User: Which surface of this bacterial cytochrome c domain-containing protein does my nanobody cover?

Target: MKQLFAMLTAGTFFYALVWSLSAPTASVQAAAGNAANGKKLYAAQCTVCHGVLGKGDGPAGKSLKPPARDLSSGVFKYGSSDAALAKLIKTGKSPMPGFANLSDQQLKDLVAYIRTLKKK

Starting nanobody: QVQLVETGGGLVQAGGSLRLSCAASGSTISNYNLGWFRQAPGKEREFVATILAIGGTTYYADSVKGRFTISRDNGKNMVYLQMHSLKPEDTAIYYCAADLAEEGFGGENIGYWGQGTQVTVSS

Co-folded model of the target and the binder:
């Protein structure tokens, strides 16, 4: 009689653990870069393809194959971490050129600014 | 603050060559992203070529790659579009455009435009 009640309490405990593990583990990670410096870099080198608002609508970007990515979507094909974005910008991916001359800090600044382009 | 004037348009046979020039005044162009755009009758204005202030990197529309070359001469305050192997589809009004590099280069926000020069390519 007493052992059957213990089994029912163990079942409820498993449901409670699963429910508490479903909490979002994604943390908002603050970019280490300076977005104001990133805006200057972006304006000078990126808007021609990605557009002033990052929509992939820059004057050269629509003619690329594939077209320039819409950075405002917040969807990044080659990884969405700060490190993945910085690596993509530095090395490039045809038809997007690499920006190997940017320092690590400039890449952080640029990624910080790119994050500000996301539409809600 | 910068004024742009295009010259060098005209009538040319298919397969021919033409060099467009854009004279800038009011400011030096050394800090400007520069470009050429064109508009055919009944069509929206389209991108042709750009040359960036930083690094001098160039970009071309796919339709003109290998045929057109953009260049700049900061000392003469000039922008050029050298066109080779011209096709009837290249017929349009060609516009020179400029934006300060720090402000970016984009469609509606391009700050300065020339009045345009007509290029007509006959078969």
């Amino acid at each position: 009689m007493k052992q059957l009640f213990a089994m029912l309490t163990a079942g409820t405990f498993f449901y409670a653990l699963v429910w508490s593990l479903s909490a979002p583990t994604a943390s908002v990670q603050a970019a280490a870069g300076n977005a104001a410096n990133g805006k200057k870099l972006y304006a000078a080198q990126c808007t021609v393809c990605h557009g002033v608002l990052g929509k992939g609508d820059g004057p050269a970007g629509k003619s690329l194959k594939p077209p320039a990515r819409d950075l405002s979507s917040g969807v990044f094909k080659y990884g969405s971490s700060d490190a993945a974005l910085a690596k993509l910008i530095k090395t490039g991916k045809s038809p997007m050129p690499g920006f190997a001359n940017l320092s690590d800090q400039q890449l952080k600044d640029l990624v910080a600014y790119i994050r500000t382009l996301k539409k809600k | 603050q910068v004024q742009l004037v295009e010259t060098g348009g005209g009538l040319v046979q298919a397969g021919g060559s033409l060099r467009l020039s854009c004279a800038a005044s009011g400011s030096t162009i050394s800090n400007y992203n520069l470009g050429w755009f064109r508009q055919a009758p009944g069509k929206e204005r389209e991108f042709v070529a750009t040359i960036l202030a930083i690094g001098g990197t160039t970009y071309y529309a796919d339709s003109v790659k290998g045929r057109f070359t953009i260049s700049r001469d900061n000392g003469k305050n000039m922008v050029y579009l050298q066109m080779h192997s011209l096709k009837p589809e290249d017929t349009a009004i060609y516009y020179c455009a400029a934006d300060l590099a720090e402000e970016g280069f984009g469609g509606e926000n391009i700050g300065y435009w020339g009045q345009g020069t007509q290029v007509t390519v006959s078969s």

Model: It covers a largely nonpolar patch: target Ala44, Thr47 and Val48 on a helical stretch, and Pro59 and Ala60 in a loop. Numbering is sequential along each chain, not by an antibody scheme. All structures and outcomes here are computed rather than measured.

User: How does G107I fare against the starting design?

Model: It is predicted to fare worse. Binder Gly107, in CDR3, only grazes target Pro59, and with isoleucine no reliable pose emerges. A beta-branched residue may restrict the loop.

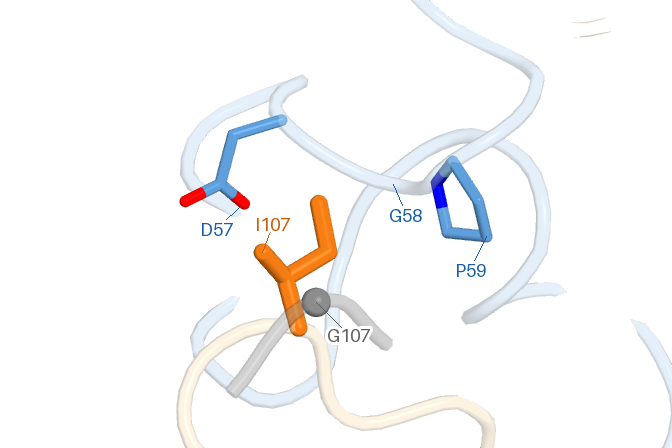
G107I near target Asp57, Gly58 and Pro59, with the old residue gray, the new orange and the target's residues blue. The close-ups each come from a single predicted structure, whose polar contacts are dashed; the text follows the consensus of the predictions, so the two can differ.

User: True or false: L52I would cost some binding.

Model: True, a loss is predicted. Binder Leu52, in CDR2, rests against target Val48, whereas the mutant cannot be placed with confidence. The two side chains are equal in size, so shape probably matters.

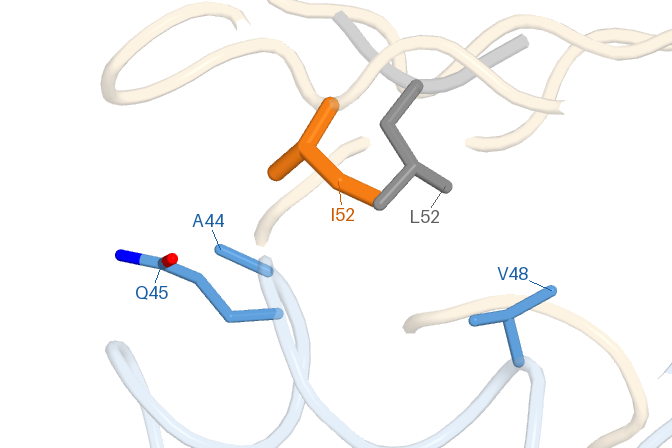
L52I beside target Ala44, Gln45 and Val48.

User: Does Y59T make the binder stick better?

Model: Yes, predicted binding improves greatly, and this becomes the working design. The CDR2 tyrosine lies against target Val48 and Ala60, while threonine just brushes Cys49, Leu64 and Pro97. Elsewhere, binder Asn33 gains a hydrogen bond to the target's Ala44 backbone, binder Phe47 reaches target Ser63, and binder Leu52 trades target Val48 for Gln45. Removing the bulky ring may let the whole face settle better.

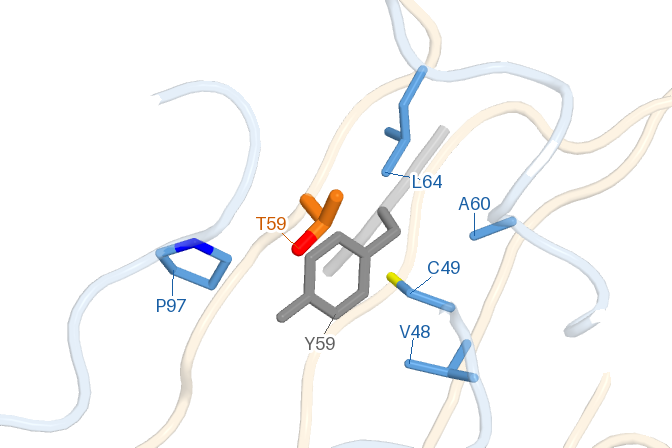
Y59T among target Val48, Cys49, Ala60, Leu64 and Pro97.

User: Is the A101P mutant a poorer binder than the working design?

Model: Yes, it is modelled as poorer. At this CDR3 position, both alanine and proline touch target Ala44 and share a backbone hydrogen bond with it, so the contacts leave the loss unexplained.

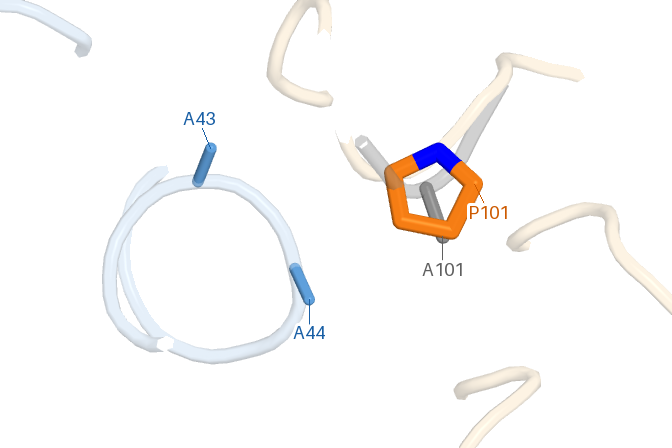
A101P beside target Ala43 and Ala44.

User: Is the mutant with L52W, T59Y and I110E better, worse or the same?

Model: Far worse, by prediction. In the working design, binder Leu52 meets target Gln45, binder Thr59 makes light contacts, and Ile110 in CDR3 has no steady partner. The mutant has no dependable pose. Two large rings may crowd CDR2, though no single substitution can be blamed.

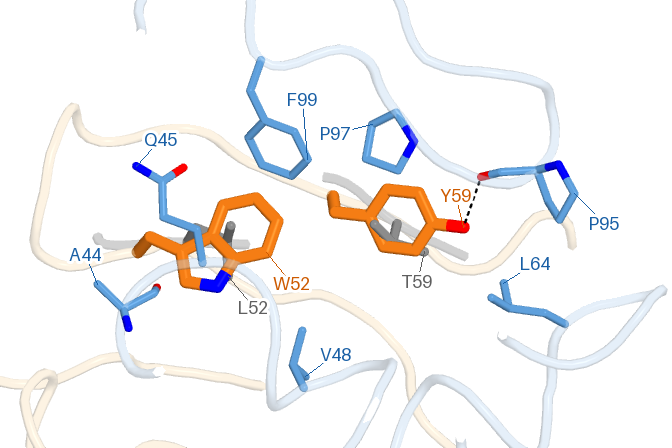
L52W and T59Y near target Gln45, Val48, Leu64 and Pro97.

User: Claim: the E103Y mutant and the working design bind about equally. True or false?

Model: True, they are predicted to be about equal. Either side chain at this CDR3 position only skims target Ala43, which may be why its chemistry matters little. The binder keeps Glu103.

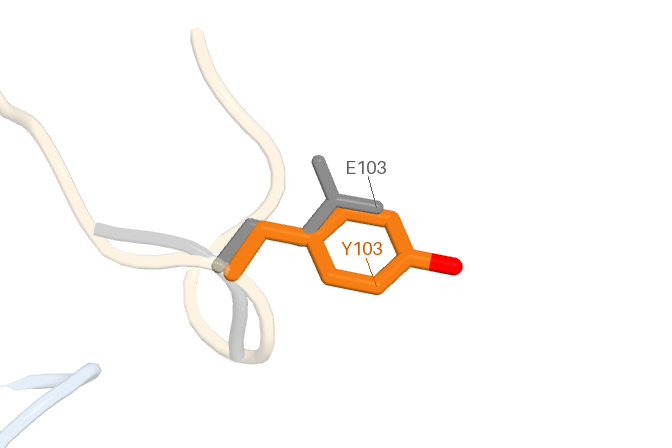
E103Y, with no target residue close enough to be drawn.

User: How does F105L fare?

Model: It is expected to fare worse. Binder Phe105, in CDR3, presses against target Val48 and hydrogen-bonds through its backbone to target Thr47. Leucine holds no lasting contact, suggesting that the ring helps position that backbone.

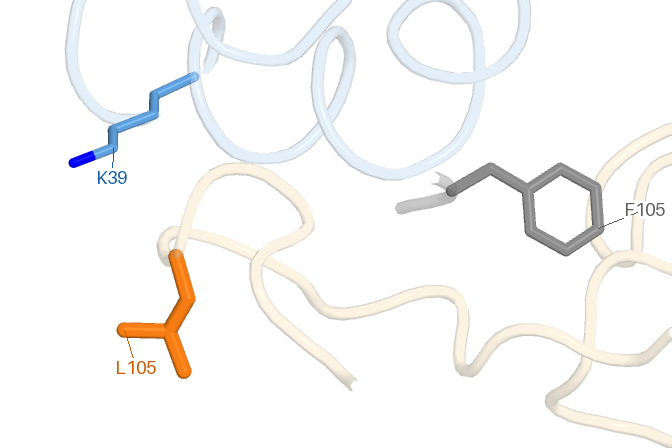
F105L near target Lys39, with the old binder laid onto the new pose.

User: True or false: L52Y would cost some binding.

Model: True, and the predicted loss is large. Binder Leu52 sits against target Gln45, but with tyrosine there is no trustworthy pose. The long, rigid ring may not fit beside the helix.

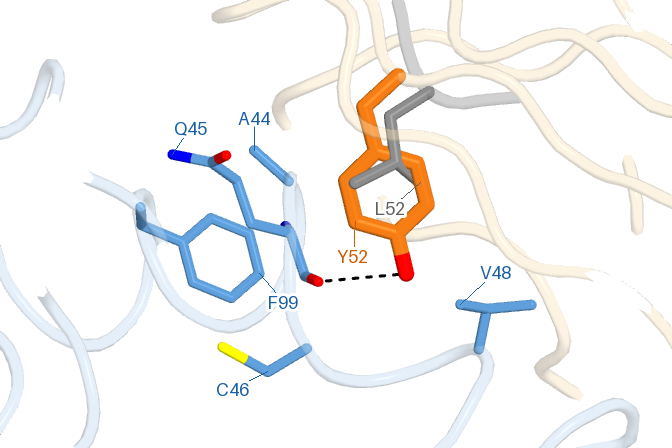
L52Y beside target Ala44, Gln45, Val48 and Phe99.

User: Do T50M, G104D and F105I together make the binder stick better?

Model: No, computed binding is worse. In CDR2, Met50 keeps threonine's contact with target Val48. In CDR3, Asp104 brushes target Lys39 and Ala43 instead of Ala43 and Thr47, and Ile105 leaves target Thr47 and Val48 for Lys39, Tyr42, Ala43, Val52 and Tyr113.

The pose shifts, bringing binder Phe37, Phe47 and Leu52 onto target Ala60, Leu64 and Phe99, respectively. However, binder Asp62 and Ala101 lose their backbone hydrogen bonds with target Ser63 and Ala44, and Asp62 also leaves target Lys65. The new packing apparently does not compensate.

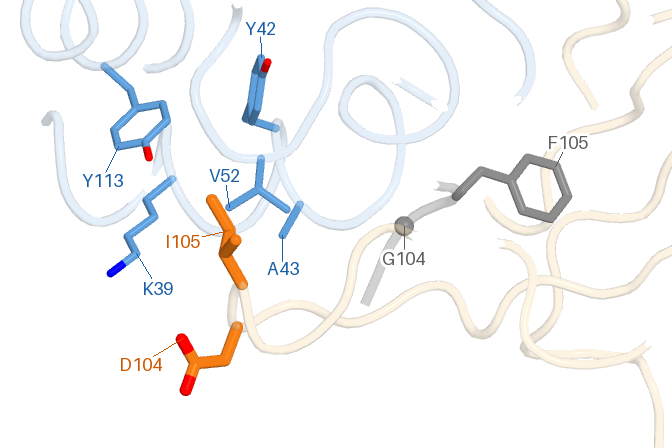
F105I and G104D near target Lys39, Tyr42, Ala43, Val52 and Tyr113, with the old binder laid onto the new pose.

User: Is the mutant with L52M, E103Q and G104N a poorer binder?

Model: Yes, far poorer in the prediction. Beforehand, binder Leu52 contacts target Gln45, binder Glu103 and Gly104 graze target Ala43, and the glycine also skims target Thr47. Afterwards, the pose is too uncertain to interpret. Losing leucine's shape or glycine's flexibility could contribute.

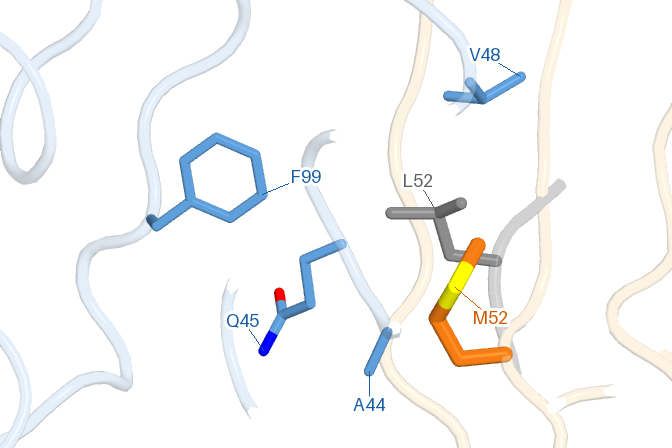
L52M beside target Ala44, Gln45, Val48 and Phe99.

User: Is the mutant with I54L, D99S and G107W better, worse or the same?

Model: It is predicted to be far better, and becomes the working design. In CDR2, Leu54 settles against target Gln45, where isoleucine only brushes Ala44 and Gln45. In CDR3, Trp107 lies against target Pro59, whereas glycine just grazes target Val52. Binder position 99 has no steady contact either way, and binder Ala101 loses its packing against target Ala44. Aromatic rings pair well with proline, so the tryptophan plausibly helps, but the credit belongs to the three substitutions together.

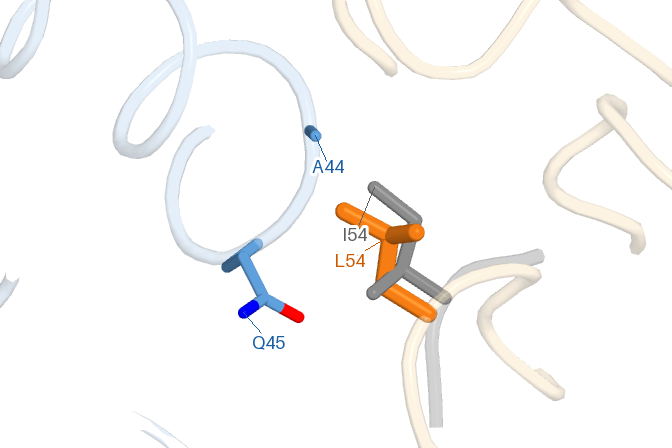
I54L beside target Ala44 and Gln45.

User: Claim: F105I on its own leaves binding about equal. True or false?

Model: False; it is modelled to bind far worse. Binder Phe105's packing against target Val48 and hydrogen bond to Thr47 dwindle to a faint touch on Thr47, and binder Phe47 loses target Pro59. Like leucine, isoleucine seems unable to replace the flat ring.

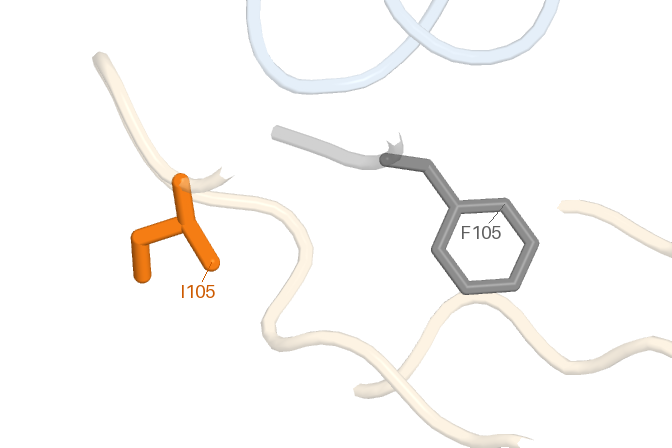
F105I, with the old binder laid onto the new pose and no target residue close enough to be drawn.

User: How does N109V fare?

Model: It is predicted to fare worse. Binder Asn109, in CDR3, lightly touches target Thr47 and Val52. Valine keeps no steady contact, and binder Asn33 loses its hydrogen bond to target Ala44. The polar asparagine may support the interface indirectly by shaping the loop.

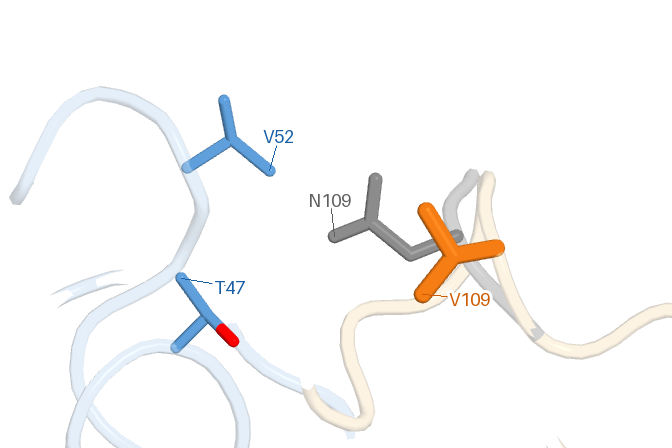
N109V near target Thr47 and Val52.

User: True or false: T59L would cost some binding.

Model: False; predicted binding is retained at about the same level. Leucine fits against target Cys49 and Leu64, while threonine only brushes those residues, Pro95 and Pro97. There seems to be room for a medium aliphatic side chain but no clear benefit, and the binder keeps Thr59.

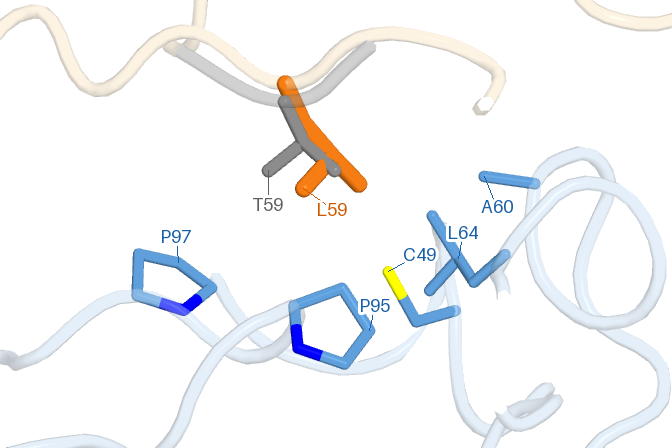
T59L among target Cys49, Ala60, Leu64, Pro95 and Pro97.

User: Do F105Y, W107V and N109A together make the binder stick better?

Model: No, expected binding is far worse. Binder Tyr105 keeps phenylalanine's contacts with target Thr47 and Val48, even adding a backbone hydrogen bond with Val48. Binder Val107 still meets target Pro59, and binder Ala109 loses only light touches on target Thr47 and Val52. These contacts do not explain so large a drop.

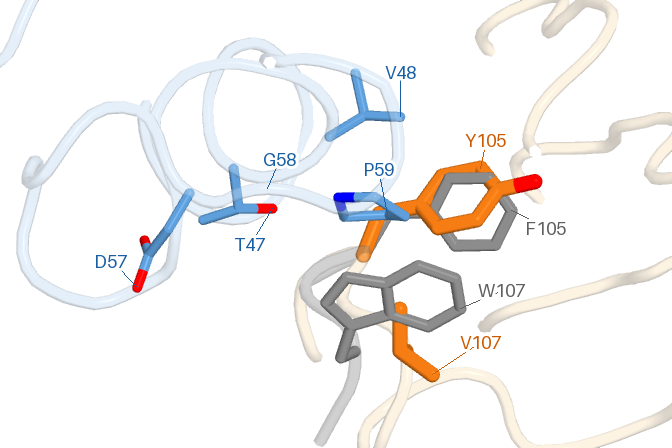
F105Y and W107V near target Thr47, Val48 and Pro59.

User: Which design is best overall?

Model: The one carrying I54L, Y59T, D99S and G107W. It is predicted to bind far better than the start, with a confidently modelled interface.

Final nanobody: QVQLVETGGGLVQAGGSLRLSCAASGSTISNYNLGWFRQAPGKEREFVATILALGGTTTYADSVKGRFTISRDNGKNMVYLQMHSLKPEDTAIYYCAASLAEEGFGWENIGYWGQGTQVTVSS

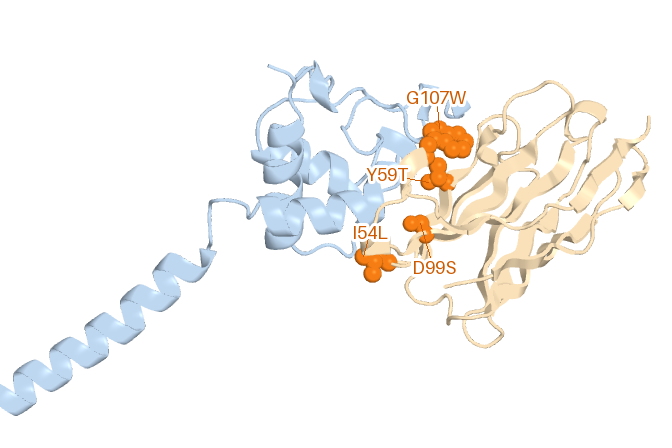
The final complex, with the target pale blue, the binder pale orange and side chains that differ from the start as orange spheres.

User: What does this target want from a binder?

Model: The predictions favor close, mostly nonpolar packing over both helix and loop. On the helix, binder Phe105 and Thr50 cover target Val48, while binder Leu52 and Leu54 meet target Gln45. On the loop, the binder's aromatic Phe37, Phe47 and Trp107 gather around target Pro59, although the gain with Trp107 is shared with Leu54 and Ser99. Hydrogen bonds from binder Asn33, Asp62 and Phe105 to target Ala44, Ser63 and Thr47, respectively, accompany this packing.

Within the binder, the predictions most clearly favor leucine at 52, phenylalanine at 105, and threonine or leucine rather than tyrosine at 59, while 103 accepts glutamate or tyrosine. They argue against isoleucine or tyrosine at 52, leucine or isoleucine at 105, proline at 101, valine at 109 and, at least in the starting design, isoleucine at 107.